Designing a minibinder against the growth inhibitor PemK

This site asks a binder to do two kinds of chemistry at once: satisfy the backbone hydrogen-bonding groups of an exposed strand, and cover a hydrophobic patch bordered by acidic loops. The target is the growth inhibitor PemK from an unclassified Limnohabitans, possibly one domain of it.

Target sequence: MTSKPSFSVGDVVMIVFPYTDLSSNKLRPAVLITHPDRDGDFIAAAVTSKSGHEGSLPLSNTDMVAGNLKKDSYIRADKLFTFHASIVKRNIGQVKPGIVRNTLNVLCPVLGCC

Starting binder, 64 residues: MEIEKTLEKILKIIRKIFKKKKDGRFEFKFNGNTFEFRIYPDGPYVEIRLIDTPRSIFIYLFRA

This is the structural model for those sequences.
Amino acid sequence: MTSKPSFSVGDVVMIVFPYTDLSSNKLRPAVLITHPDRDGDFIAAAVTSKSGHEGSLPLSNTDMVAGNLKKDSYIRADKLFTFHASIVKRNIGQVKPGIVRNTLNVLCPVLGCC
Amino acid sequence: MEIEKTLEKILKIIRKIFKKKKDGRFEFKFNGNTFEFRIYPDGPYVEIRLIDTPRSIFIYLFRA
Repeated sequence: MTSKPSFSVGDVVMIVFPYTDLSSNKLRPAVLITHPDRDGDFIAAAVTSKSGHEGSLPLSNTDMVAGNLKKDSYIRADKLFTFHASIVKRNIGQVKPGIVRNTLNVLCPVLGCC
Repeated sequence: MEIEKTLEKILKIIRKIFKKKKDGRFEFKFNGNTFEFRIYPDGPYVEIRLIDTPRSIFIYLFRA
């Protein structure tokens, strides 16, 4: 165990998303779906409270092993972020391992790997 | 982690192109598949689609 904090696959994080056409910086929730690469970059899937996106996965507090969601949410497997841990503002919890696996399985046919 | 590794390798290809280009539509081949991707001029993101399929993935690149 090291003395500095680290992030794991399945963590639900708030990231600072500086790019929007009409607003200032906003915090966006996302679920880490990969281990960090050799440069320390993660890939994460967006979390939203809005329903109706094709291929989104429901995410509720029964899916969390740590922390809590403020409301029922969805994981968008088709909206990914890649970033270094330095833009993570908060870690708000962690999803069950099956949730990450399900997210990756939605991506698989879109990536041509199943 | 086959899916995870596939995604990482595709991102490496995309990052190389993104360093050279500001927008446009591009094709690349990976693992016997052809992908189309679009770089958008107003943001640091790309849209990726496996040719002959209707579904896209949007990826936001916070680091070039």

Binder strand 4 pairs with the target from Asp78 to Thr82, while binder helix 1 lies across target Ile43, Leu104 and Leu111. Every structure and outcome here comes from computation, and none from an assay. Each candidate adds mutations to the best design so far and is compared with it.

1. We take L7M/I57L/Y60W, and predicted affinity worsens. Met7, in helix 1, trades target Leu80 for Ile33 and Leu107. On strand 4, Leu57 loses the target's Val110 and Leu111, and Trp60 loses its Phe17. Thinner hydrophobic packing may be the cost, though no mutation is isolated. The starting design stays.

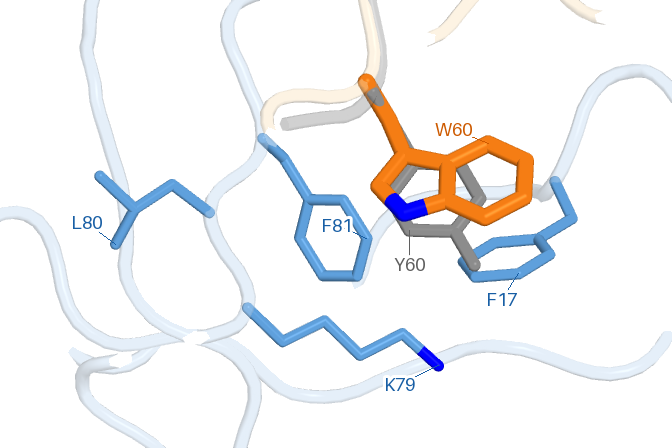
Y60W beside target Phe17, Lys79, Leu80 and Phe81, with the old side chain gray, the new one orange and the target blue. Each close-up shows one of several predicted models, with close polar atoms joined by dashes; only those that persist from model to model count as bonds in the text.

2. The E4S/I57T/F58W variant's predicted affinity stays about level. The pose shifts: Ser4 loses glutamate's hydrogen bonds to target His35, Thr57 only grazes target Val110, and Trp58 gives up its strand pairing. Binder Ile59 now reaches target Leu107 and Val110, which may compensate. The mutations are dropped.

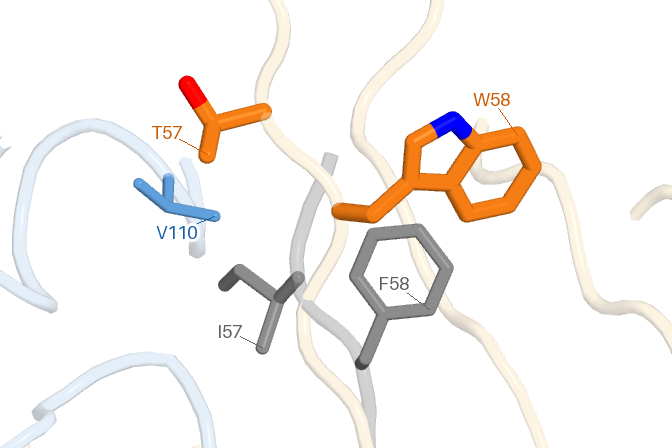
I57T/F58W near target Val110, with the old binder laid onto the new pose.

3. With E4K/L11M, modelled binding moves neither up nor down. Lys4 leaves target Thr34 and His35 for Leu104, while Met11 covers target Ile43 and Thr82 as leucine does. Glu4's hydrogen bonds therefore seem dispensable. Neither change is kept.

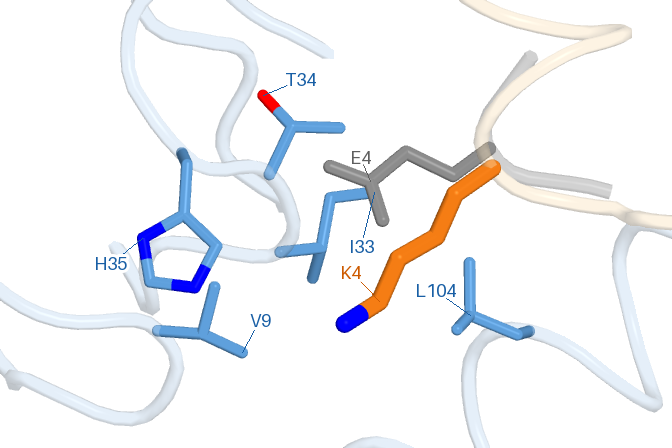
E4K among target Ile33, Thr34, His35 and Leu104.

4. In mutant N33T/D42H/I57K, predicted binding is greatly diminished. No reliable pose emerges, so we can reason only from the old contacts. Binder Asn33 bonds to the backbone of target Gly112, Asp42 has no steady partner, and Ile57 sits against target Leu80, Leu107, Val110 and Leu111. Burying lysine's charge there is a plausible cause, and the set is discarded.

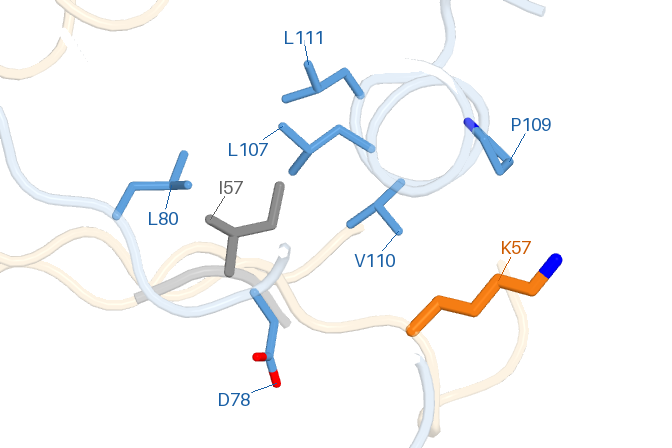
I57K laid onto the earlier pose, near target Leu80, Leu107, Val110 and Leu111.

5. For E4Q/D42R/L61I, predicted affinity is about maintained. Gln4 exchanges the bonds to target His35 for one to the Ile33 backbone. Binder loop residue 42 still has no stable contact, and Ile61 rests on target Thr82 like the leucine it replaces. The starting design remains the reference.

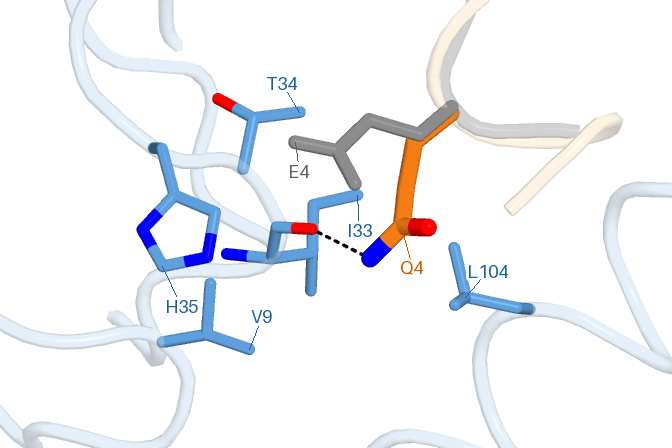
E4Q near target Ile33, Thr34, His35 and Leu104.

6. The R15A/F35M/F58Y variant's computed affinity is roughly unchanged. Ala15 gives up the salt bridge to target Asp41 and the hydrogen bond to Thr82, perhaps offset by new helix packing on target Leu107 and Leu111. Met35 still covers target Leu111, and Tyr58 keeps the strand pairing, which uses only backbone atoms. Nothing carries forward.

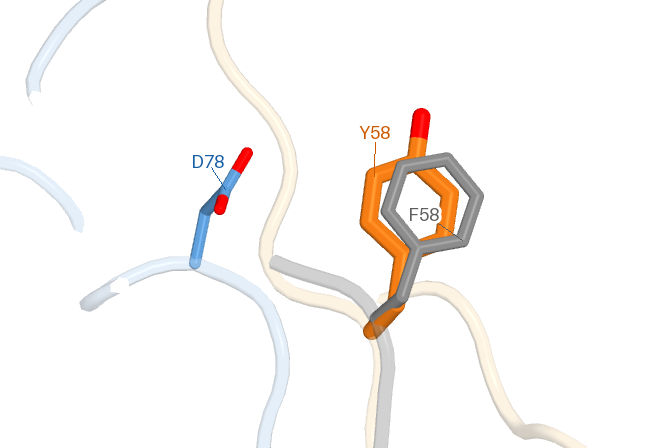
F58Y beside target Asp78.

7. Modelled binding after G43L/R55Y holds about steady. In the binder's loops, Leu43 loses glycine's faint touch on target Tyr19, while Tyr55 adds target Pro109 to the Val110 contact. Binder Ile57 and Ile59 come off target Leu80, so gains and losses may cancel. The pair is not adopted.

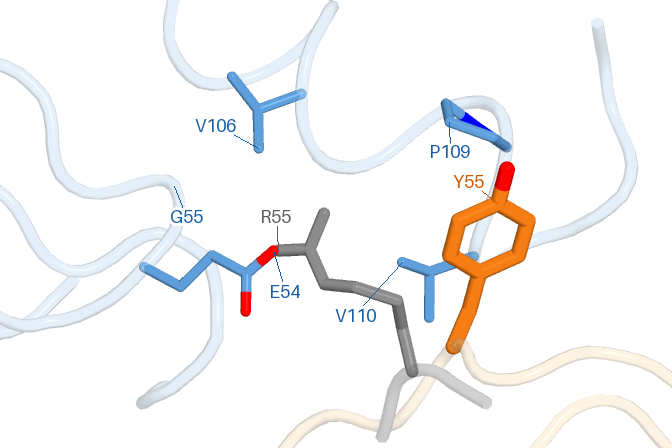
R55Y near target Val106, Pro109 and Val110.

8. Mutant I3L/D42M/L50Y shows sharply diminished predicted binding. The model cannot place it with confidence. Beforehand, binder Ile3 packs against target Leu104, Cys108 and Cys113, Asp42 is unengaged, and Leu50 on strand 3 brushes target Pro109, Val110 and Gly112. Tyrosine might crowd that edge, but the cause is unresolved. We drop all three.

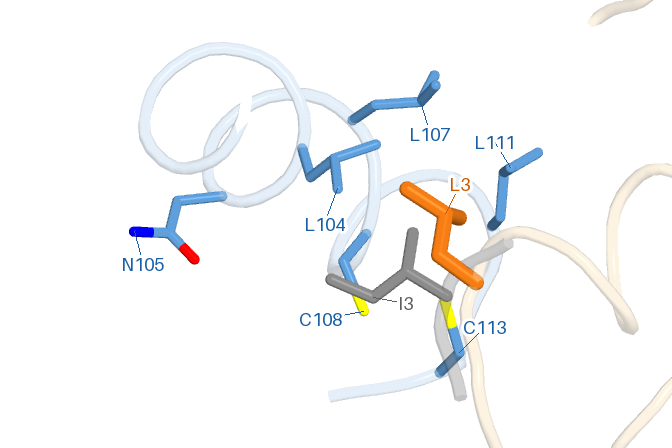
I3L among target Leu104, Leu107, Cys108 and Cys113.

9. With E8H/I10R, predicted affinity worsens greatly. Both helix positions go from glancing contact to hydrogen bonding: His8 with target Thr34 and His35, and Arg10 with the backbone of target Leu111 and Gly112. However, binder Phe62 loses its packing on target Phe81 and its backbone bond to Thr82. The new bonds may not repay weaker strand pairing and a charge beside Leu111. The candidate is set aside.

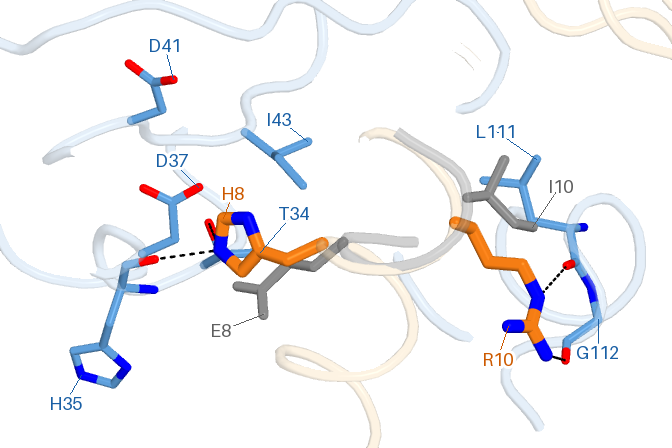
E8H/I10R near target Thr34, His35, Asp37, Leu111 and Gly112.

10. The E4H/T6W/L61V variant's affinity is predicted to sink far below the best design so far. There is no dependable pose to inspect. Binder position 4 has accepted several side chains, and Leu61, on target Thr82, has accepted isoleucine. One suspect is tryptophan's bulk where small Thr6 meets target Cys113. The starting design stays.

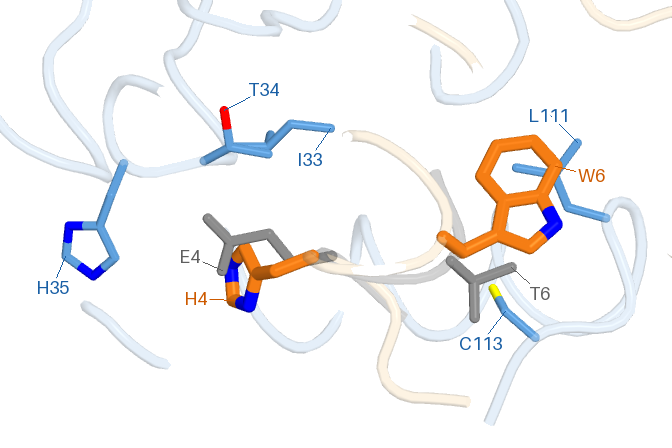
E4H/T6W near target Thr34, His35, Leu111 and Cys113.

11. Modelled binding after K20L/F62V/R63H moves upward. Binder residue 20 has no steady contact either way. Val62 retains phenylalanine's partners, including target Phe17, Phe81 and Ile87. His63 exchanges a salt bridge with target Asp41 for packing on Phe83 and His84 and a bond to the His84 backbone. The strand's end may fit more snugly, though the credit cannot be divided. This becomes the best design so far.

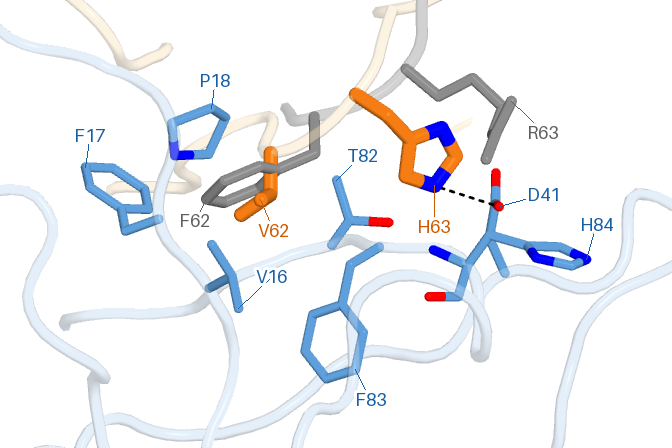
F62V/R63H near target Phe17, Pro18, Asp41, Phe83 and His84.

12. In mutant I3A/K22R/P41F, predicted binding is enhanced. Ala3 keeps target Leu104 but releases Leu107, Leu111 and Cys113, and binder loop residues 22 and 41 remain unengaged. Binder Glu4 regains its bond to target His35, and Ile57 returns to target Leu80. A smaller residue may let the helix settle, but the contacts do not clearly explain the gain. All three carry forward.

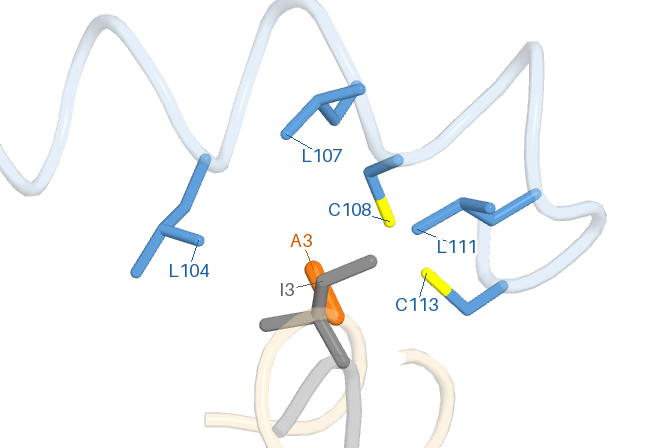
I3A near target Leu104, Leu107, Leu111 and Cys113.

13. For E2N/P44R/F58Y, predicted affinity worsens. Asn2 loosens contact with target Cys113, Arg44 gains target Tyr19, and Tyr58 keeps its backbone bonds. Binder Ile59 and Val62 lose target Thr82 and Pro18, respectively. Since F58Y is tolerated in candidate 6, the others are likelier causes, perhaps through losing proline's rigidity. Candidate 12 stays.

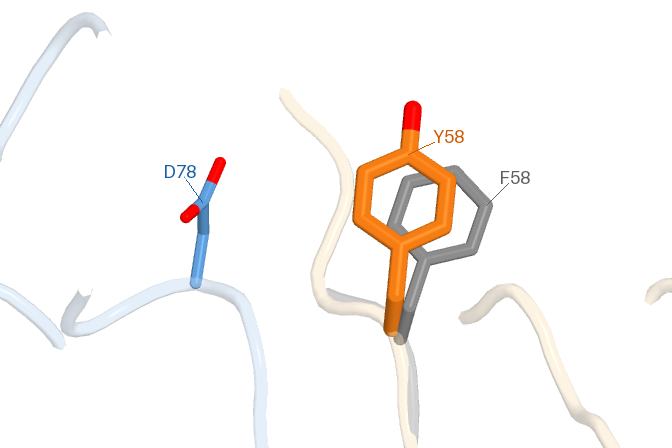
F58Y next to target Asp78.

14. The E4Q/L50F variant's predicted affinity falls steeply. Gln4 repeats its contacts from candidate 5, where it is tolerated, so suspicion falls on Phe50. The ring packs on target Val110 and Leu111 while binder Ile57 loses Leu111, suggesting competition for the same space. The pair is discarded.

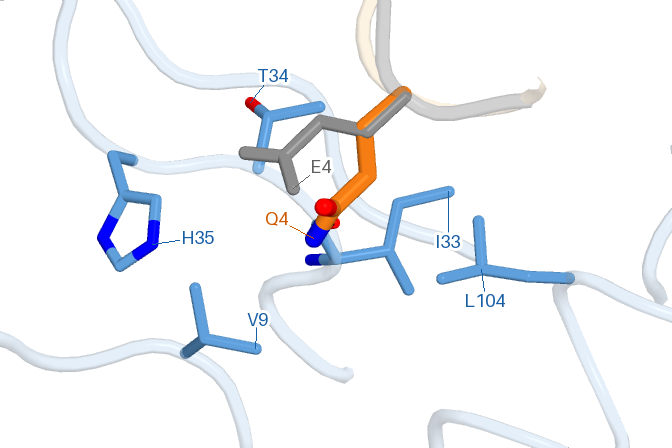
E4Q beside target Ile33, Thr34, His35 and Leu104.

15. Modelled binding after L7A/E8D moves far downward. Ala7 loses leucine's packing on target Leu111 and only skims Ile43, while Asp8 loses a faint contact with target His35. A hydrophobic gap is a likely cause, and aspartate also favors helices less than glutamate does. Neither is kept.

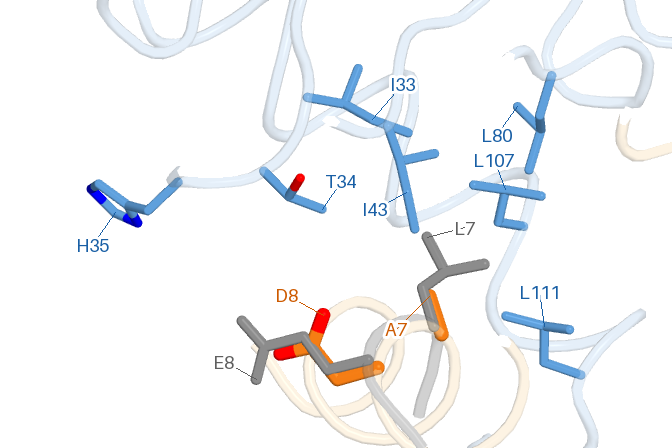
L7A/E8D near target His35, Ile43, Leu80 and Leu111.

16. Mutant E8K/L50R has enhanced predicted binding. Glancing contacts become hydrogen bonds to the target backbone, Lys8 with His35 and Arg50 with Pro109. Binder Asn31 also engages target Leu111 and Gly112 as Asn33 lets go. Long, flexible donors plausibly suit these rims, and lysine may suit the nearby acidic loop. This becomes the best design so far.

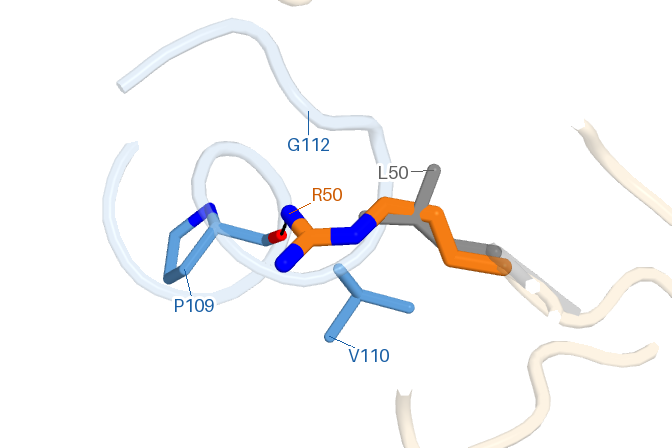
L50R beside target Pro109, Val110 and Gly112.

17. With F35Y/R50Y/R55Y, predicted affinity worsens greatly. Tyr35, on strand 2, adds backbone bonds to target Val110, Leu111 and Gly112, but Tyr50 loses arginine's bond to target Pro109. Tyr55 trades faint contacts with target Val106 and Val110 for one with Glu54. Again an aromatic at binder position 50 accompanies a large loss, though it is never tested alone. The set is dropped.

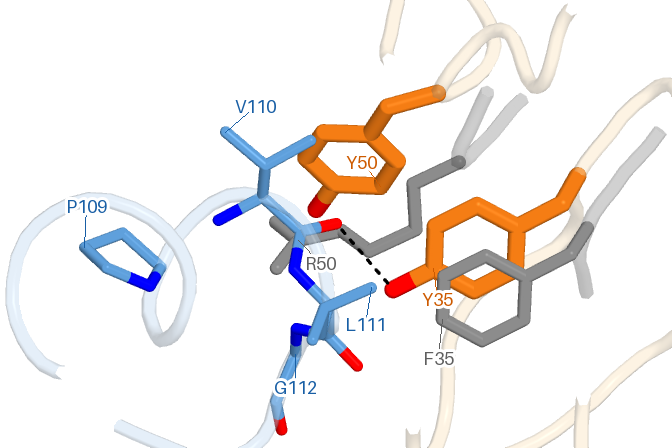
F35Y/R50Y near target Pro109, Val110, Leu111 and Gly112.

The best design overall is candidate 16, carrying I3A/E8K/K20L/K22R/P41F/L50R/F62V/R63H. It is predicted to bind far better than the start, with a confidently modelled interface.

Final sequence: MEAEKTLKKILKIIRKIFKLKRDGRFEFKFNGNTFEFRIYFDGPYVEIRRIDTPRSIFIYLVHA

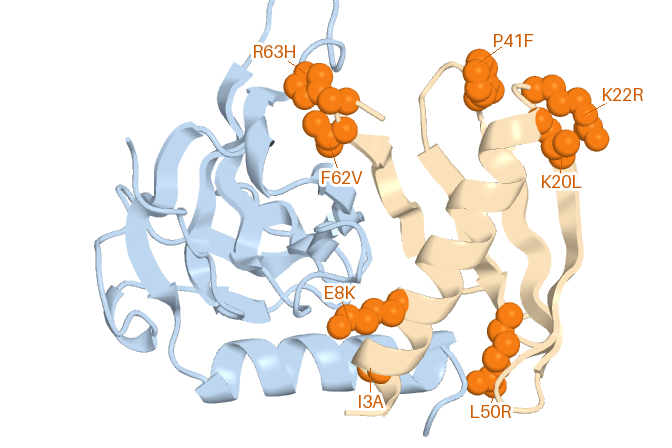
The whole final complex, with the target pale blue, the binder pale orange and the side chains that differ from the start as orange spheres.

The predictions favor a binder whose residues 58, 60 and 62 pair with the backbone of target Asp78, Leu80 and Thr82. Hydrophobic side chains fill in around that strand: binder Leu7 and Phe35 on target Leu111, Leu11 on Ile43, Ile57 on Leu107 and Val110, and Tyr60 and Val62 on Phe81. Alanine suffices at binder position 3, and position 4 accepts varied polar residues. At the rims, the predictions favor long, positively charged donors, with binder Lys8 and Arg50 reaching the target backbone and Arg15 meeting its Asp37, Asp39 and Asp41.

They disfavor aromatics at binder position 50 and, more tentatively, positive charge at 10 or 57, bulk at 6 and a small residue at 7. Each of these warnings is inferred from mutations made in combination.